Scientist: The target is a DUF4352 domain-containing protein from Mycobacterium.

Target sequence: MYGVAPAADGDGDVTATHPVRPAGPPVVRVGQLAIDGDLIFLVTSVDRSKIAGDPVNSCTQATAQGVFLTAHLRMTNTGTQRRVIFAVDQKLKVNDTVYRVDGAAALRTRATELVVVPGACVSAVWSFDVPADTPLRGALELHESSTSPGVDVTFPPPN

Starting minibinder: MKTPNQLLIDAAHDYLEYVERTRERFAARGPLTPEVEAQIDDLNRQAQERYRARRDEIRRAAA

Predicted structure:
Amino acid sequence: MYGVAPAADGDGDVTATHPVRPAGPPVVRVGQLAIDGDLIFLVTSVDRSKIAGDPVNSCTQATAQGVFLTAHLRMTNTGTQRRVIFAVDQKLKVNDTVYRVDGAAALRTRATELVVVPGACVSAVWSFDVPADTPLRGALELHESSTSPGVDVTFPPPN
Amino acid sequence: MKTPNQLLIDAAHDYLEYVERTRERFAARGPLTPEVEAQIDDLNRQAQERYRARRDEIRRAAA
Repeated sequence: MYGVAPAADGDGDVTATHPVRPAGPPVVRVGQLAIDGDLIFLVTSVDRSKIAGDPVNSCTQATAQGVFLTAHLRMTNTGTQRRVIFAVDQKLKVNDTVYRVDGAAALRTRATELVVVPGACVSAVWSFDVPADTPLRGALELHESSTSPGVDVTFPPPN
Repeated sequence: MKTPNQLLIDAAHDYLEYVERTRERFAARGPLTPEVEAQIDDLNRQAQERYRARRDEIRRAAA
């Protein structure tokens, strides 16, 4: 079965290195709505920085060992129940390597757990500590829960 | 012909746009008193129910 290969249609993921496999999570680009279960995600940007959090307040900042790729997004809960969205469920995929949200950054920016009541829209900022030479190119795999299928959001947006 | 995923994205976009437009419409008419906020909340709850119904229809048709 052929896997997802979205880059040819100009959707922002230009890499052709995905293995052939059963259909994976749906794939969208930064700036497009991404749906997993009852959550609607909107990734507005992914940036690159050595510091996560407040750059002048060491109590609310973290410094990457390599470099942070930091996702900025909004989440809307369309279900009927309160959800807690955990940083530990979110993944970043770059060059066939999977990274999880950096724990120190999440703690210092109060992003380890985000409560989203029904109908609410909440902002999230999640940072991934990756090798310093890592390009600003990959996919976020976002999850409403540890057991949900997830949804992939590719970056950077198309040229 | 739209894919099921594109239909889901369109439905989600319509719901979120409705929520934004609803608040804008009431804000243009006057202050957002607690009574007006309650009315907006009720309309948005109804819109969310319509979105979930549409999502479930799309998924069922694609199964």

Colleague: All structures and effects on binding discussed here are computed by a prediction model, not measured in a laboratory.

Scientist: What happens with p.Ala12Pro and p.Leu16Ala in the binder's first helix?

Colleague: The calculation strongly disfavors this variant. Ala12 rests against the target's Ile35 and Ile40, and Leu16 against its Leu33, Ile40 and Thr76. After the mutations, no reliable complex emerges. Proline could disrupt the helix, and alanine offers less hydrophobic surface than leucine, so either might be responsible.

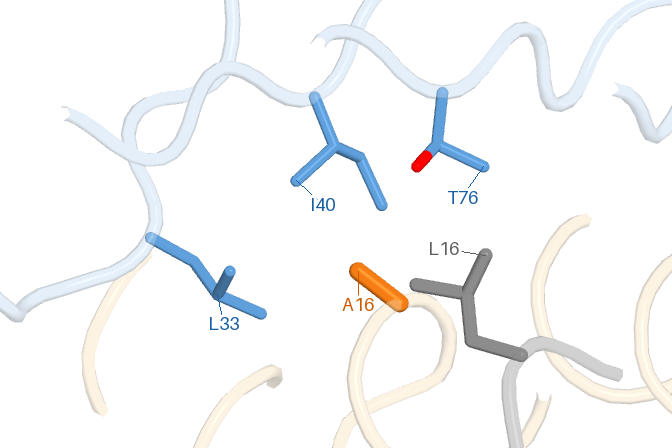
p.Leu16Ala beside target Leu33, Ile40 and Thr76, with the old side chain gray, the new one orange and target residues blue. These views use one predicted model apiece and draw its polar contacts as dashes; only those that persist from model to model count as bonds in the text.

Scientist: How about p.Asn5Gln with p.Gln48Met?

Colleague: That pair is favored and becomes the incumbent. Position 5, in the first helix, only grazes the target before and after. In the second helix, Met48 gives up glutamine's hydrogen bond to the target's Asn77 backbone but stays against Thr78, whose methyl group may suit it.

Elsewhere, the binder's His13 gains contact with target Leu33, and its Arg52 with Gly79 and Thr80. Ala12 loses target Ile35, Tyr15 loses Thr78, and Arg55 loses Gly37. Neither mutation can take sole credit.

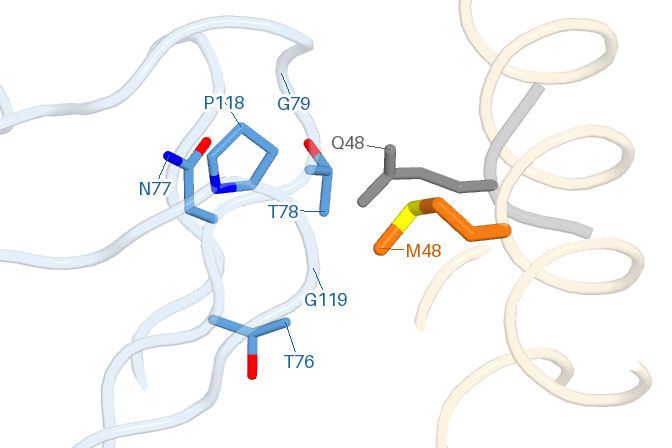
p.Gln48Met beside target Asn77, Thr78 and Gly79.

Scientist: And p.Met48Glu with p.Arg55Gln?

Colleague: They are strongly disfavored. Met48 lies against the target's Thr78, while Arg55, further along the second helix, hydrogen-bonds to that threonine and forms a salt bridge with target Asp38. The variant has no dependable placement. Removing a positive charge and adding a negative one may be costly near an aspartate.

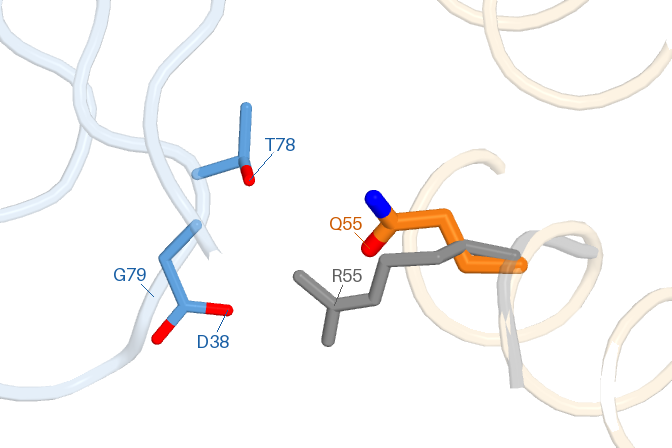
p.Arg55Gln overlaid on the earlier pose, with target Asp38, Thr78 and Gly79.

Scientist: What about p.Ala12Glu with p.Arg55Ile?

Colleague: The calculation disfavors them by a wide margin and cannot position the binder with confidence. Glutamate would put a charge where Ala12 meets the target's hydrophobic Ile40, and isoleucine cannot reproduce Arg55's salt bridge or side-chain hydrogen bonds. Either could explain it.

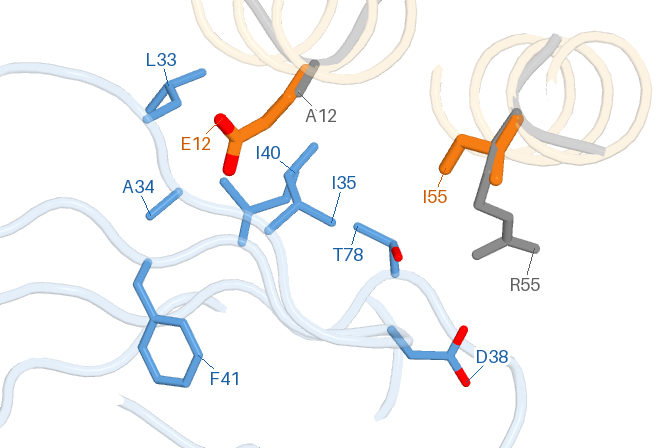
p.Ala12Glu and p.Arg55Ile overlaid on the earlier pose, with target Ile35, Asp38, Ile40 and Thr78.

Scientist: How do p.Tyr51Phe and p.Arg52Val fare?

Colleague: They are heavily disfavored. Both sit in the second helix, where Tyr51 leans on the target's Thr78, and Arg52 hydrogen-bonds to the backbone of Thr78 and Gly79 while touching Thr80. No trustworthy pose remains. Phenylalanine keeps the ring, whereas valine loses arginine's reach and hydrogen-bond donors, so I suspect valine more, though the effects aren't separated.

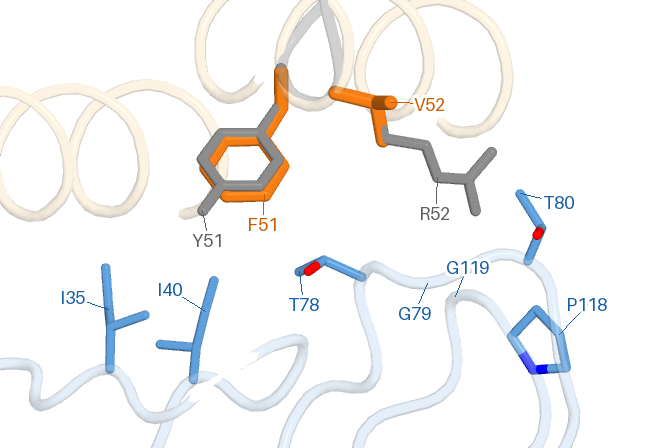
p.Tyr51Phe and p.Arg52Val overlaid on the earlier pose, with target Thr78, Gly79 and Thr80.

Scientist: What does p.Arg59Asp do?

Colleague: It is favored, and joins Gln5 and Met48 in the incumbent. Arg59, near the end of the second helix, hydrogen-bonded to the target's Gly37 backbone, whereas Asp59 makes no lasting target contact. Arg55 takes over that bond, Arg52 gains a salt bridge to target Asp38, and Tyr15 returns to Thr78. In exchange, Arg52 releases Gly79 and Thr80, and Arg55 loses its hydrogen bonding to Thr78.

The benefit seems indirect: removing a neighboring positive charge may let the remaining arginines settle around Asp38.

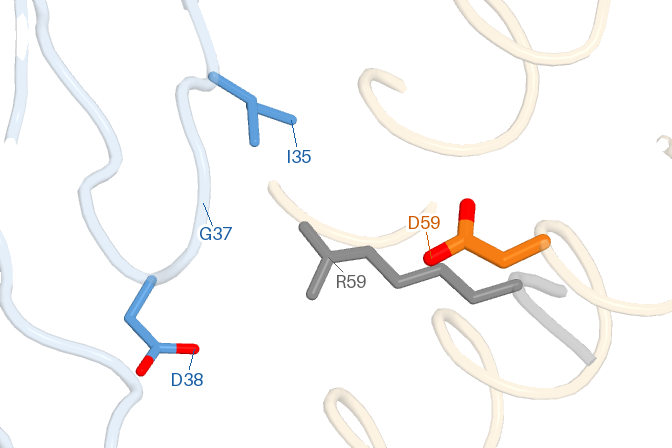
p.Arg59Asp beside target Ile35, Gly37 and Asp38.

Scientist: And p.Met48Tyr?

Colleague: It is sharply disfavored. Methionine's contact with the target's Thr78 gives way to an uncertain placement of the whole binder. A broad, rigid ring may fit this loop less well than a flexible chain.

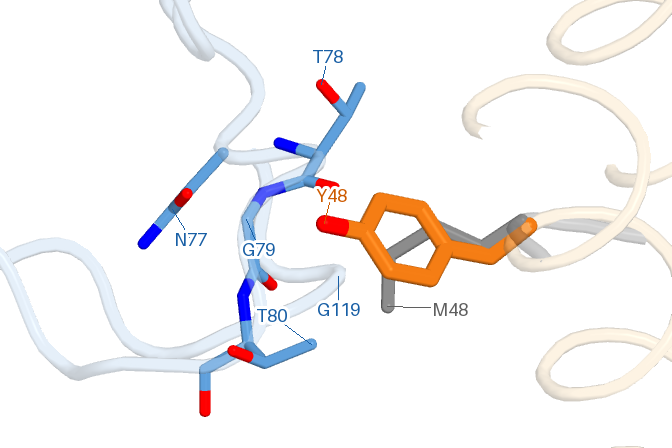
p.Met48Tyr overlaid on the earlier pose, with target Asn77, Thr78 and Gly79.

Scientist: What if p.Ala12Met accompanies p.Met48Tyr?

Colleague: That is also strongly disfavored, with no credible complex. Methionine might crowd the spot where Ala12 meets the target's Ile40. But Tyr48 alone has this outcome, so we learn only that Met12 doesn't rescue it.

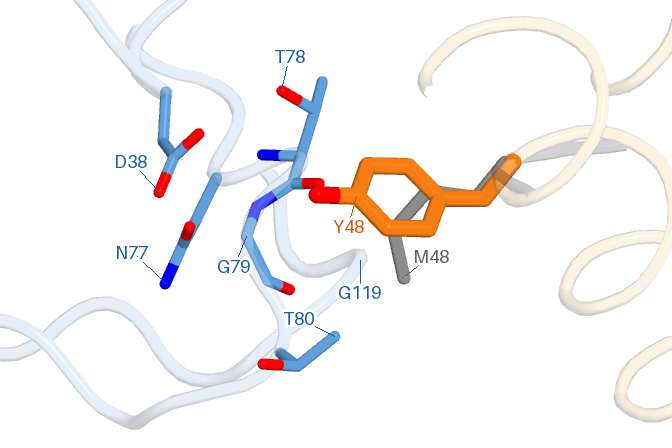
p.Met48Tyr overlaid on the earlier pose, with target Asp38, Thr78 and Thr80.

Scientist: How about p.Tyr51Trp with p.Arg55Tyr?

Colleague: The calculation heavily disfavors the pair. Tyr51 touches the target's Thr78, and Arg55 engages its Gly37 backbone and Asp38, but the variant finds no convincing arrangement. Tryptophan may be too bulky, and tyrosine lacks the charge for a salt bridge.

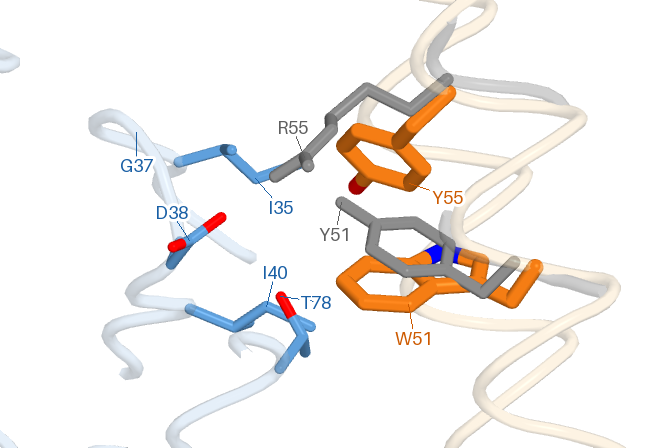
p.Tyr51Trp and p.Arg55Tyr overlaid on the earlier pose, with target Gly37, Asp38 and Thr78.

Scientist: And p.Tyr51Asp?

Colleague: It is strongly disfavored, and the binder's position becomes unreliable. This mutation isolates position 51. A short, charged side chain probably cannot replace the broad surface that tyrosine presents to the target's Thr78.

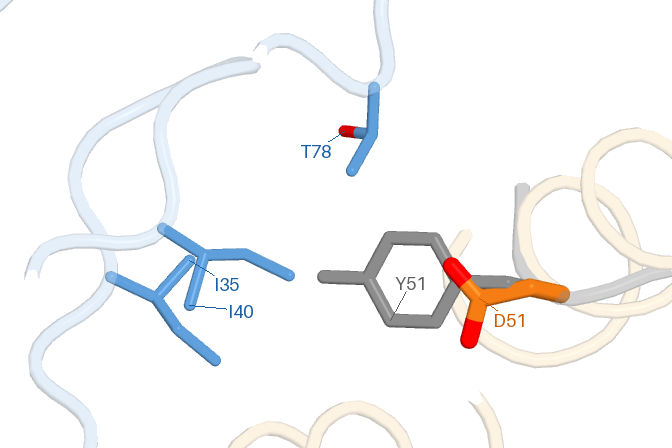
p.Tyr51Asp overlaid on the earlier pose, with target Ile35, Ile40 and Thr78.

Scientist: What about p.Tyr15Ser in the first helix?

Colleague: It is disfavored by a large margin. A complex is still predicted, but where Tyr15 met the target's Thr78, serine makes no consistent contact. The binder's Ile9 gains target Ile35, and Arg52 moves toward Thr78 and Gly79, losing its salt bridge to Asp38. Arg55 loses its bond to Gly37. The ring may therefore help align the wider interface.

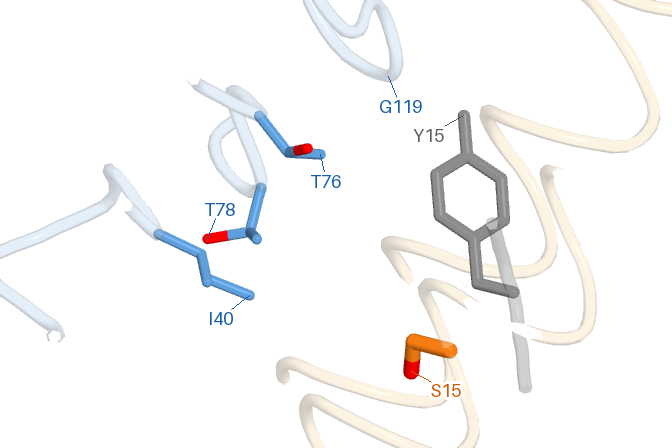
p.Tyr15Ser beside target Ile40, Thr76 and Thr78.

Scientist: How do p.Ile9Trp and p.Ala12Ser do?

Colleague: The calculation strongly disfavors them, leaving the complex ill defined. Ile9, in the first helix, only brushes the target's Val28, Leu33 and Ile35, while Ala12 sits against Ile40. Tryptophan may overfill that space, or serine's hydroxyl may suit the hydrophobic surface poorly.

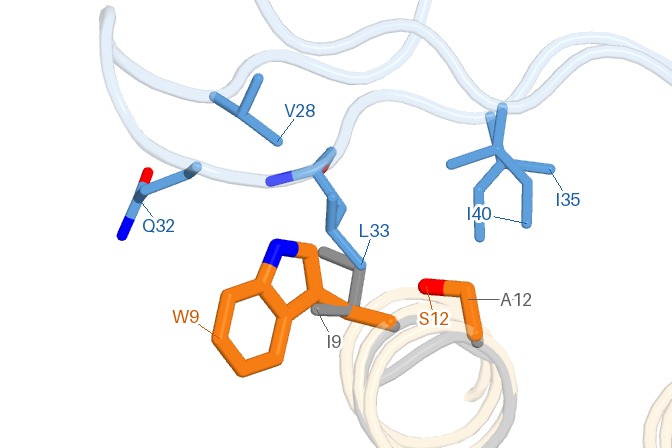
p.Ile9Trp and p.Ala12Ser overlaid on the earlier pose, with target Val28, Leu33, Ile35 and Ile40.

Scientist: And p.Arg52Lys?

Colleague: That is heavily disfavored. Arg52 has a salt bridge to the target's Asp38 and a hydrogen bond to its Thr78 backbone. Lysine keeps neither, merely skimming Thr78, Gly79 and Thr80. Positive charge alone appears insufficient: arginine's longer reach and flat guanidinium group probably let it engage both partners at once.

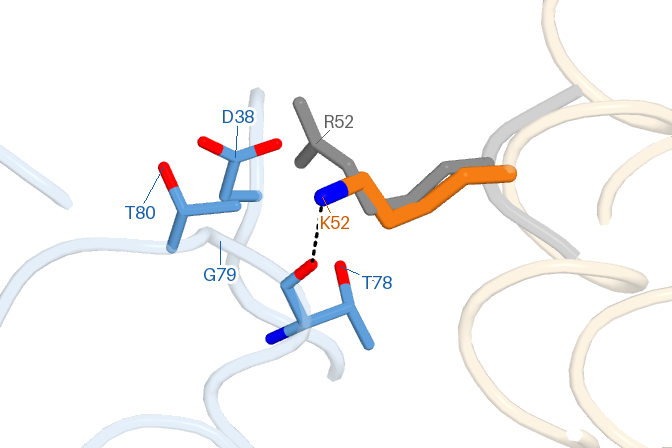
p.Arg52Lys beside target Asp38, Thr78, Gly79 and Thr80.

Scientist: What about p.His13Arg with p.Met48Arg?

Colleague: The calculation favors this variant, making it the incumbent. In the first helix, Arg13 has only a faint contact with the target's Leu33, where histidine sat more closely. Arg48 keeps methionine's contact with target Thr78 and extends to Pro118 and Gly119. Its long, flexible chain plausibly covers more of these loops, though neither mutation is assessed alone.

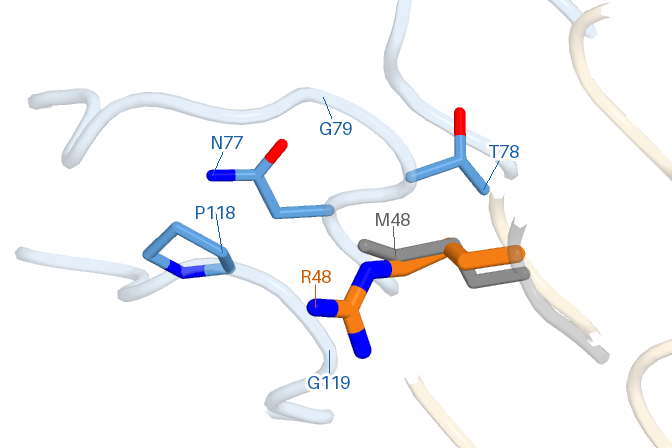
p.Met48Arg beside target Thr78, Pro118 and Gly119.

Scientist: How about p.Ala12Gly with p.Arg52Ile?

Colleague: They are strongly disfavored, and no dependable pose results. Glycine removes the methyl group facing the target's Ile35 and Ile40 and can loosen a helix. Isoleucine cannot make Arg52's polar contacts with target Asp38 and Thr78. Both losses could contribute.

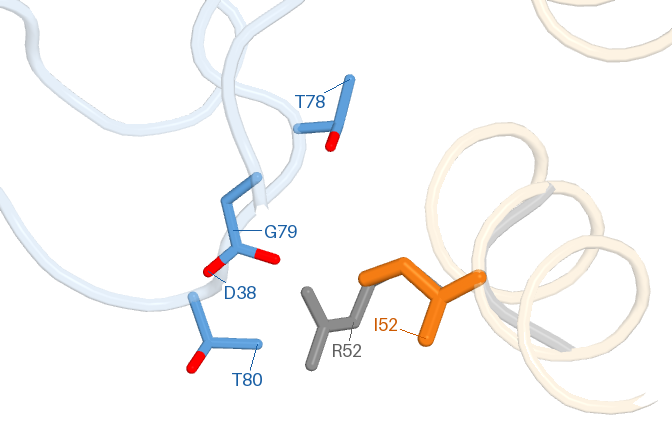
p.Arg52Ile overlaid on the earlier pose, with target Asp38, Thr78 and Gly79.

Scientist: And p.Tyr15Gln?

Colleague: The calculation sharply disfavors it. Tyrosine lies against the target's Thr78, but with glutamine the binder cannot be placed reliably. Together with the serine result, this suggests that a polar group is no substitute for the ring's bulk.

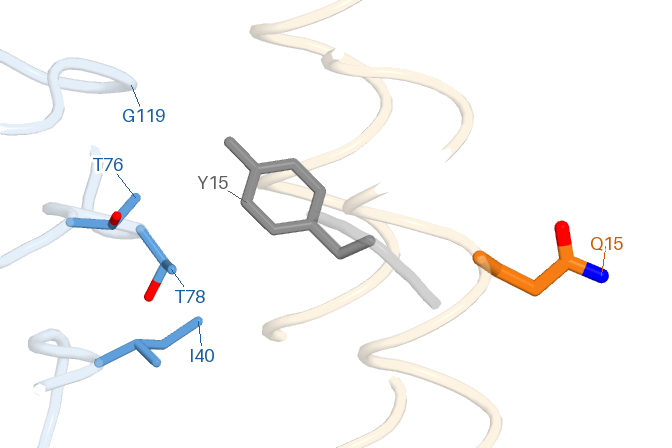
p.Tyr15Gln overlaid on the earlier pose, with target Ile40, Thr76 and Thr78.

Scientist: What happens with p.Arg48Tyr and p.Arg52Leu?

Colleague: They are heavily disfavored, with no convincing complex. Tyrosine, already disfavored here on its own, replaces the chain spanning the target's Thr78, Pro118 and Gly119. Leucine cannot supply Arg52's bonds to target Asp38 and Thr78. Either might be enough.

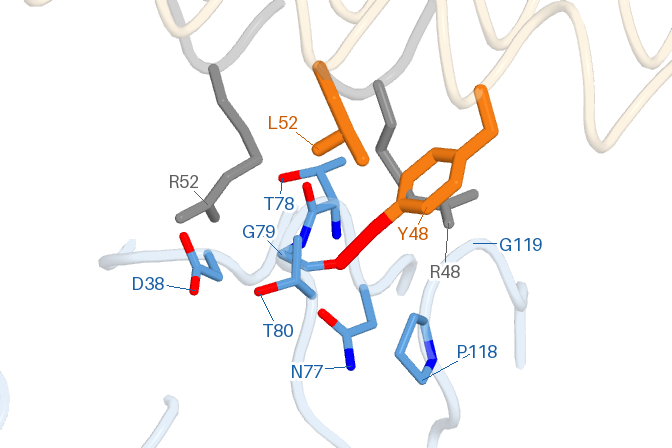
p.Arg48Tyr and p.Arg52Leu overlaid on the earlier pose, with target Asp38, Thr78, Pro118 and Gly119.

Scientist: Which design comes out best overall?

Colleague: The incumbent, carrying p.Asn5Gln, p.His13Arg, p.Gln48Arg and p.Arg59Asp relative to the start. It is strongly favored over the starting design, and its interface is predicted with confidence.

Final sequence: MKTPQQLLIDAARDYLEYVERTRERFAARGPLTPEVEAQIDDLNRQARERYRARRDEIDRAAA

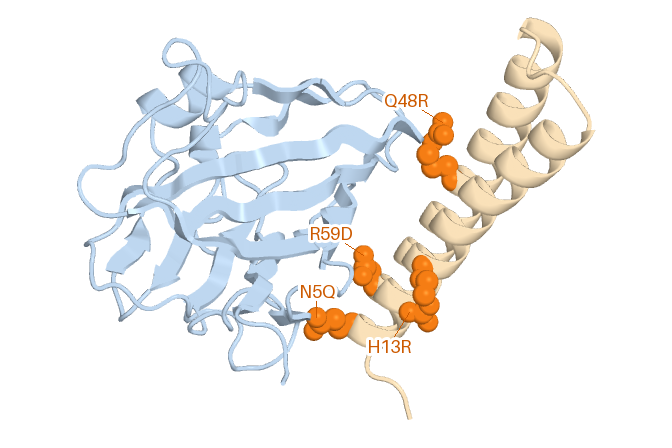
The final complex, with the target pale blue, the binder pale orange and side chains that differ from the start as orange spheres.

Scientist: So what does this target want from a binder?

Colleague: The predictions favor a first helix that lays nonpolar side chains on the target's strands and adjoining loop: Leu8 against Ile35, a small Ala12 against Ile35 and Ile40, and Leu16 against Leu33, Ile40 and Thr76. Gln5 adds a hydrogen bond to the target's Val27 backbone. Every variant replacing Ala12 is disfavored, though each carries another mutation.

Around the target's Thr78, they favor rings at binder positions 15 and 51 and a long, flexible side chain at 48, with arginine also reaching Pro118 and Gly119. They favor arginines at 52 and 55, both pairing with target Asp38 while bonding to the backbone of Thr78 and Gly37 respectively, and aspartate over arginine at 59.

The clearest things to avoid, each disfavored alone, are serine or glutamine at 15, tyrosine at 48, aspartate at 51 and lysine at 52. Replacing Arg55 also looks risky, although that evidence comes only from paired mutations.